A glycine sits in an exposed Arg-Gly-Gln-Gly loop of our target, a putative acyltransferase domain protein from Gammaproteobacteria. Having no side chain, it leaves its backbone open to a partner, here a 63-residue minibinder. The structures and binding changes that follow are a model's predictions, not laboratory observations.

The target: MLTVKRLTDKDVVEIDNINHLYDTAFPEYEKRSYQGRQSILCHDDYYLYYFSDNGVYVGFVGSWKIDDFFYVEHLAVSPELRGQGYGQKVLKLFSEQVKNIILEIDPVIDEVSQKRLRFYQHCGFKQNEYKHTHPCYHPEYAPHHLEILSFPEQINHQAYLQFNEKLNNIVMHPDLL

The starting binder: MTMTKRERLKERVRRAAEESPEFRAAEREILAGIDRKTEEQLEKALKAAESDNFLMDMMPFYR

The binder's helices lie along that loop, around target Gly83, and its tail of Phe61, Tyr62 and Arg63 reaches toward the target's strands. Each round alters the parent, the best design so far.

We begin with L55P. Leu55, in the binder's fourth helix, only grazes target Val112 and Lys115. Is the variant predicted to bind more tightly or more loosely? Neither, so the parent stays. Proline nestles against both residues and the backbone of binder Phe54 gains a hydrogen bond to Lys115, but binder Glu19 now sits near target Glu111, a repulsion that may offset the gains.

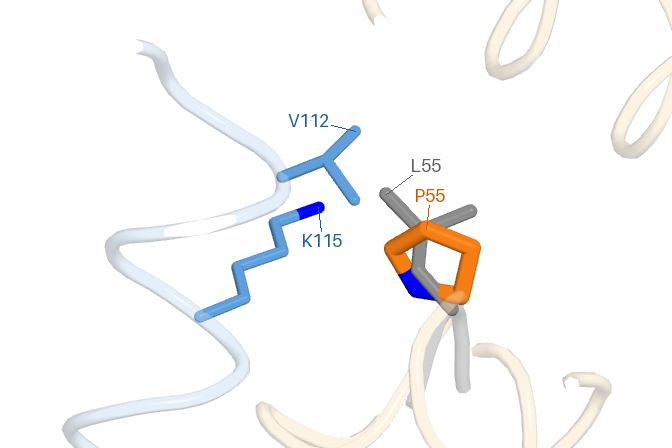
L55P beside Val112 and Lys115, with the old side chain gray, the new one orange and target residues blue. Each close-up shows one of several predicted models, with close polar atoms joined by dashes; the text counts only contacts that most of the models share.

Binder Lys37, in a loop, rests against target Glu80 and hydrogen-bonds to the backbones of Glu80 and Arg82. Is K37M a predicted improvement? Yes, and it becomes the parent. Methionine keeps the Glu80 contact without the hydrogen bonds, and binder Asp57 loses one to target Gln84. The contacts don't explain the gain, though methionine may be cheaper to pull out of water than a charged lysine.

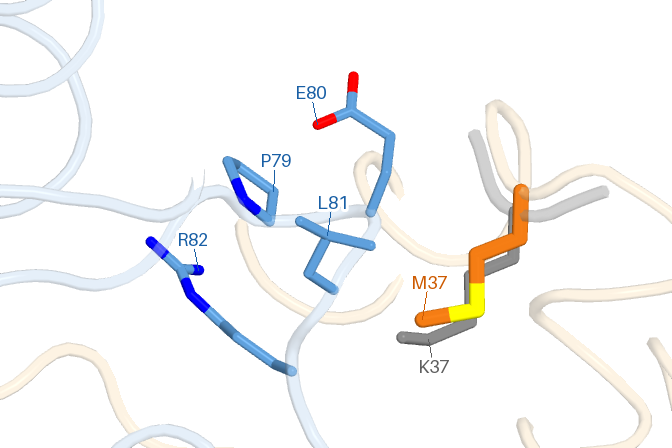
K37M with target Pro79, Glu80, Leu81 and Arg82.

Next comes A48K/L55A/M58F. Binder Ala48 brushes target Gly83 and Gln84, Leu55 brushes Lys115, and Met58 lies against Arg82 and Gly83. Does the variant gain or lose predicted affinity? It loses. Lys48 presses against Gly83 through Gly85, Phe58 keeps methionine's partners, Ala55 loses touch, and binder Asp57 gives up its hydrogen bond to Gly85. Extra bulk may crowd the loop, but no one substitution can be blamed.

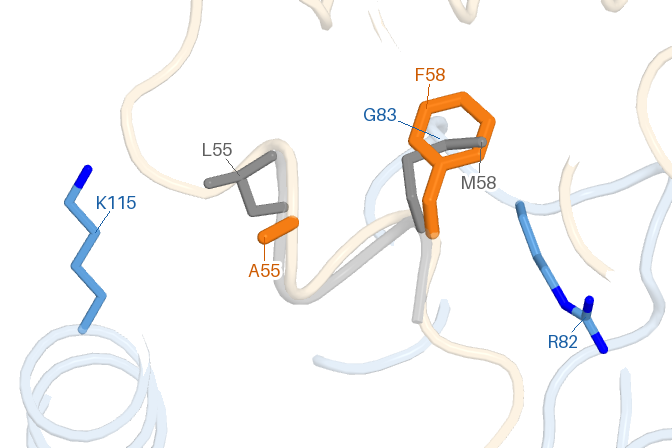
M58F and L55A with target Arg82, Gly83 and Lys115.

Would A48G, which removes the third-helix methyl group skimming Gly83 and Gln84, be a gain or a loss? A predicted gain, and we carry it forward. Glycine makes no lasting target contact, so any benefit is probably indirect, perhaps letting the helix settle against the loop.

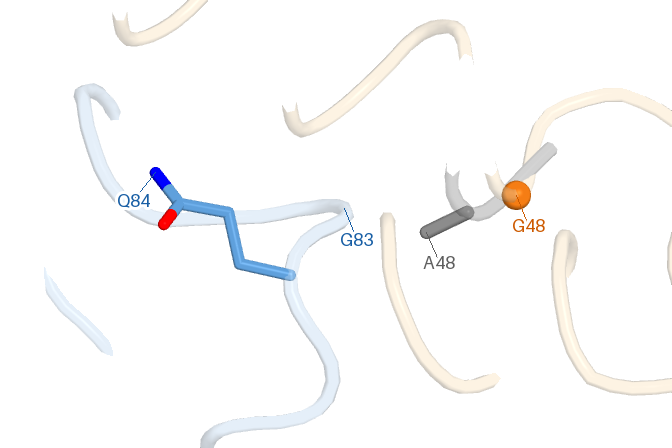
A48G near target Gly83 and Gln84.

Round five tries E22M/F61N/R63K. Binder Glu22 forms a salt bridge with target Arg116, close to Asp106, and Phe61 covers Ala25, Phe26 and Pro27. Arg63 touches Leu146, pairs with Glu30 and Glu104, and hydrogen-bonds through its backbone to Arg116. Tighter or looser? Far looser in the prediction, with no reliable bound arrangement to inspect. Losing a salt bridge, a ring and arginine's broad charged tip together may be too much.

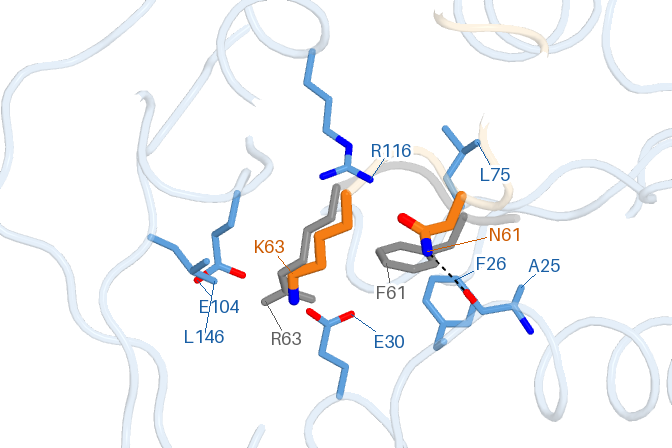
R63K and F61N with target Ala25, Phe26, Glu30, Leu75, Glu104, Arg116 and Leu146.

In the parent, binder Ser20 grazes target Val112, Ala45 sits against Gly83, and Arg63 bridges the two glutamates. Does S20I/A45R/R63K improve on that? No, it is a large predicted step backward, and the model again cannot place the binder with confidence. R63K is common to both collapses, which makes it a suspect, but a long arginine at 45 could also clash with the loop.

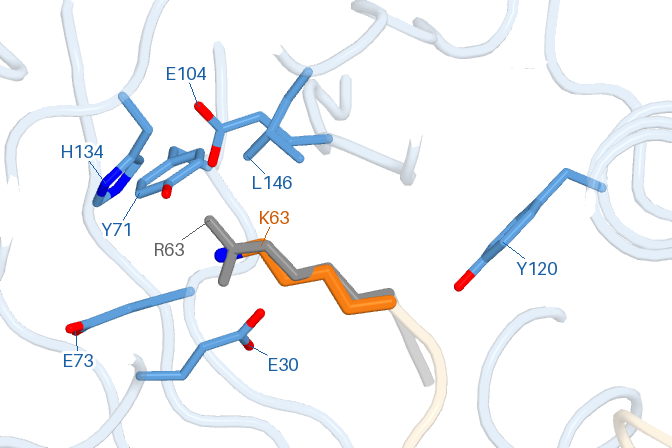
R63K among target Glu30, Tyr71, Glu73, Glu104, Tyr120, His134 and Leu146.

Binder Tyr62 lies among target Leu75, Val77, Gly87 and Phe119, and makes a backbone-to-backbone hydrogen bond with Leu75. Does Y62G gain or lose affinity? It is predicted to lose. Glycine just skims Phe26, the hydrogen bond goes, and binder Phe61 shifts from Phe26 to Leu75. The ring probably both fills a greasy pocket and holds the tail in register.

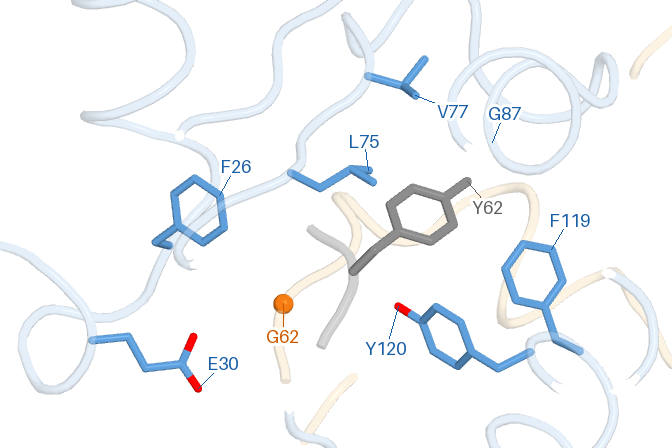
Y62G with target Phe26, Glu30, Leu75, Val77, Gly87, Phe119 and Tyr120.

Would A45G, which takes away the third-helix methyl group resting on target Gly83, be a gain or a loss? A predicted loss. Glycine makes only glancing contact with Gly83 and Gln84. Unlike the methyl at 48, this one seems to fit snugly enough to earn its place.

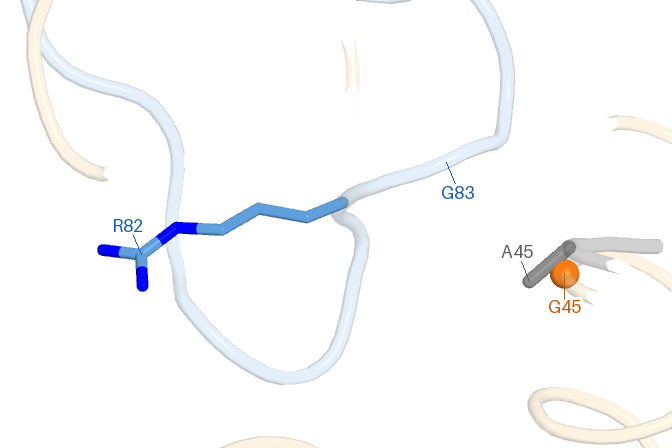
A45G beside target Arg82 and Gly83.

Binder Arg12, in the first helix, has no steady partner on the target. Is R12L tighter or looser? Neither; predicted affinity roughly matches the parent, which we keep. Leucine makes no lasting contact either, which probably explains the indifference.

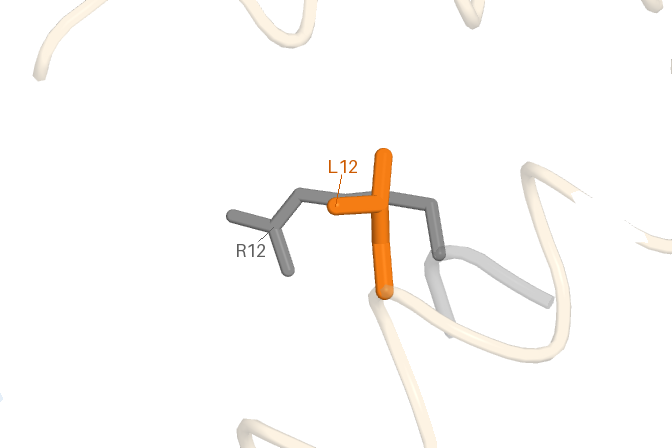
R12L, with no target residue close enough to draw.

Y62F removes only the hydroxyl from the ring lying among target Leu75, Val77, Gly87 and Phe119. Is it a predicted improvement? No, it is roughly equal, and tyrosine stays. Phenylalanine keeps all four neighbors and the backbone bond to Leu75. Set beside the glycine result, this suggests the ring matters and the hydroxyl is dispensable.

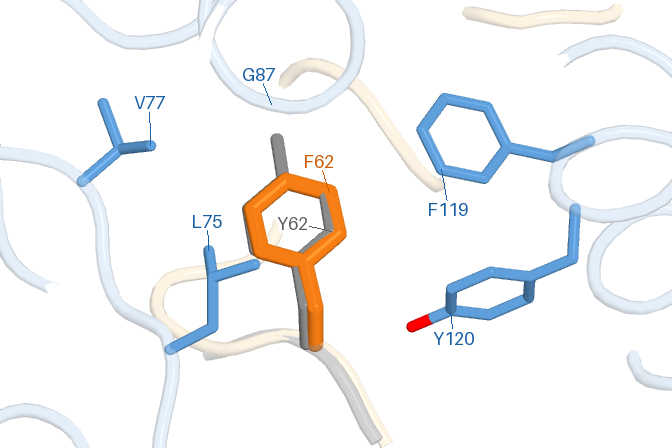
Y62F among target Leu75, Val77, Gly87, Phe119 and Tyr120.

Round eleven is E29R/K44S/R63E. Binder Glu29 hydrogen-bonds to target Thr24 and pairs with Arg82, Lys44 leans on Gln84, and Arg63 pairs with Glu30 and Glu104. Does predicted affinity rise or fall? It falls sharply. Arg29 turns to Ala25, Ser44 still reaches Gln84, and Glu63 trades its salt bridges for like-charge encounters with Glu30 and Asp106. An acid in an acidic patch is the likeliest culprit, though it is not tested alone.

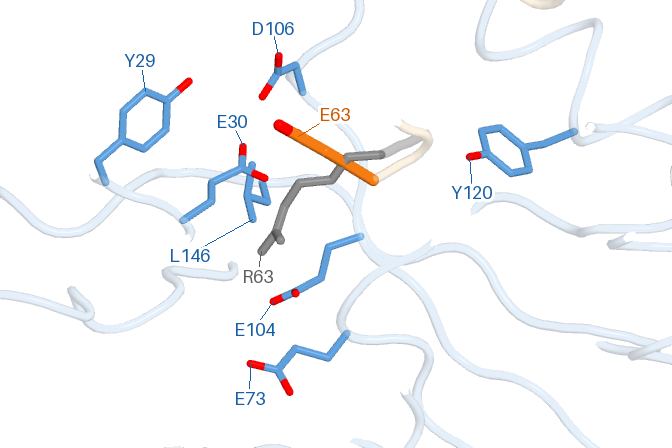
R63E with target Tyr29, Glu30, Glu73, Glu104, Asp106, Tyr120 and Leu146.

Would E29R by itself, replacing the second-helix glutamate that holds Thr24 and Arg82, be a gain or a loss? Neither, the model says, and the parent stands. Arginine lies against target Ala25 and hydrogen-bonds to its backbone, perhaps making up for the lost salt bridge. That points the previous round's drop toward the other substitutions or the combination.

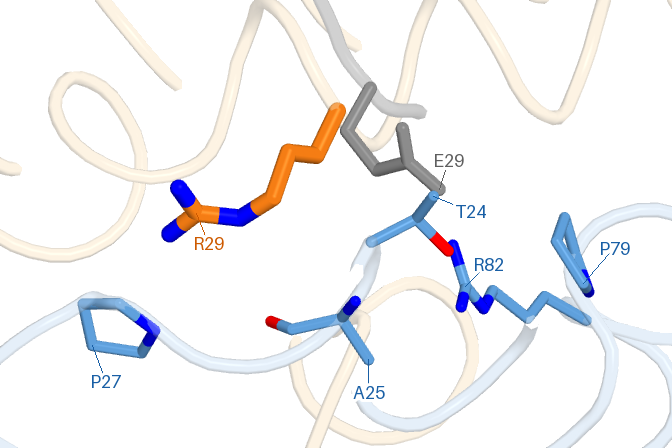
E29R with target Thr24, Ala25, Pro27, Pro79 and Arg82.

In the current parent, binder Leu55 rests against target Val112. Is L55T tighter or looser? The prediction is about the same, so leucine stays. Threonine only brushes Val112, suggesting that this contact is worth little.

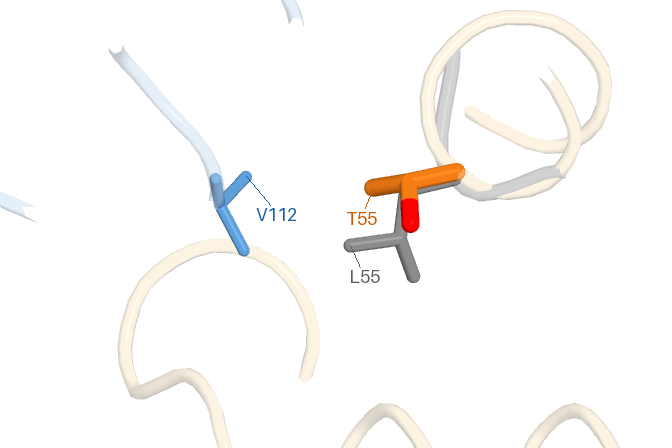
L55T beside target Val112.

Binder Glu22 pairs with target Arg116, Lys44 touches Gln84, and Asn53 skims Phe119. Is E22D/K44R/N53I an improvement? No, it is predicted to be much worse. Asp22 keeps the salt bridge, Arg44 hydrogen-bonds to Gln84, and Ile53 grazes Gln88. Meanwhile binder Arg36, Met37 and Gln41 all lose their close contact with Glu80. The binder may have shifted, though we can't say which substitution moves it.

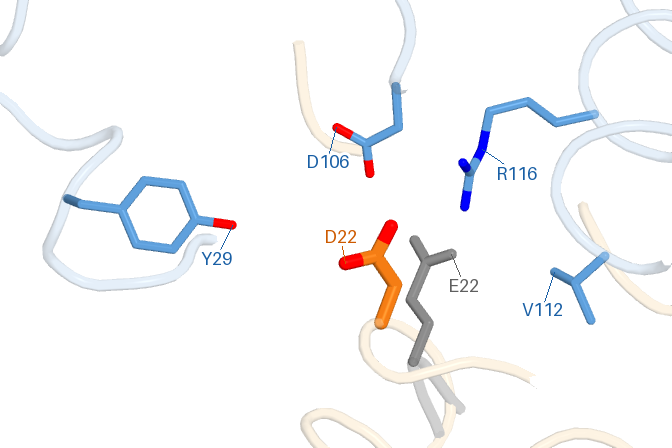
E22D with target Tyr29, Asp106, Val112 and Arg116.

Now take A16L/R28A/L55P. Binder Ala16 and Arg28, in the first and second helices, have no steady target contact, while Leu55 meets Val112. Does the variant gain or lose? It gains predicted affinity and becomes the parent. Pro55 sits against Lys115, and the other two still make no lasting contact. L55P alone was neutral in an earlier parent, so the contacts leave this unexplained; a better-packed binder fold is one possibility.

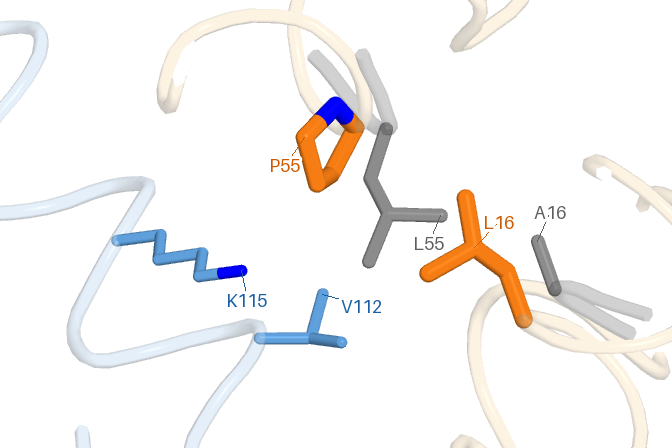
L55P and A16L, with target Val112 and Lys115.

Binder Glu29 contacts target Thr24 and Arg82, Ala45 meets Gly83, and Phe61 covers Phe26 and Pro27. Would E29S/A45M/F61K be a gain or a loss? A large predicted loss. Ser29 lets go of the target, Met45 lies against Arg82 and Gly83, and Lys61 keeps the ring's neighbors while pairing with Glu30. Binder Met37 and Gln41 slip off Glu80. Bulk at 45 may pry the helix away, or the ring may be missed; the round cannot separate these.

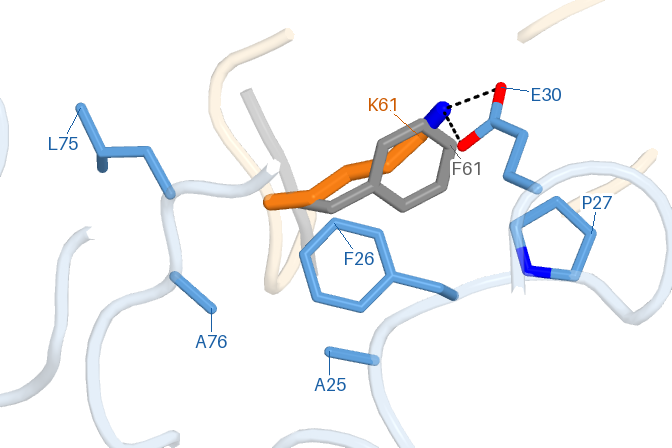
F61K with target Ala25, Phe26, Pro27, Glu30, Leu75 and Ala76.

The best design carries A16L/R28A/K37M/A48G/L55P and is predicted to bind far better than the start, with a confidently modelled interface.

Its sequence: MTMTKRERLKERVRRLAEESPEFRAAEAEILAGIDRMTEEQLEKALKGAESDNFPMDMMPFYR

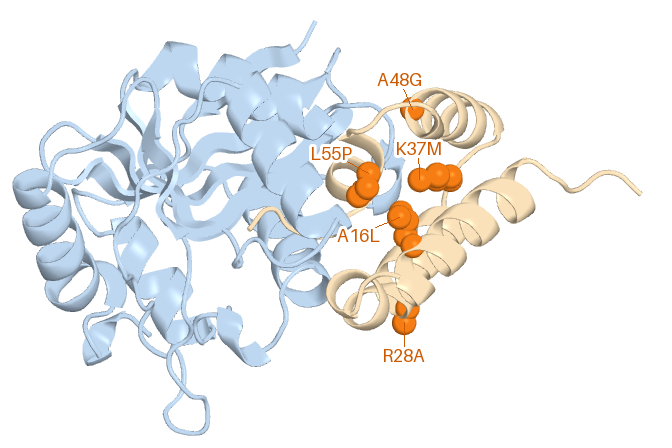
The final complex, with the target pale blue, the binder pale orange and the changed side chains as orange spheres.

So what does this target want? The predictions favor an aromatic ring at binder position 62, tyrosine or phenylalanine, in the pocket formed by target Leu75, Val77 and Phe119. Along the target's Gly83 loop they favor a close, low profile, with alanine at 45 and glycine at 48, plus methionine at 37 against Glu80. Binder Met56, against Arg116, Phe119 and Tyr120, and Asp57, bonded to the Gly83 backbone, also form part of the interface but are never varied.

On weaker evidence, from combined substitutions only, they favor keeping Arg63 between target Glu30 and Glu104, Phe61 over Phe26 and Pro27, and Glu22 beside Arg116. Binder positions 12, 29 and 55 tolerate the single changes tried. Avoid glycine at 45 or 62, and be wary of bulk against the loop, an acid at 63, and anything that draws the binder away from Glu80.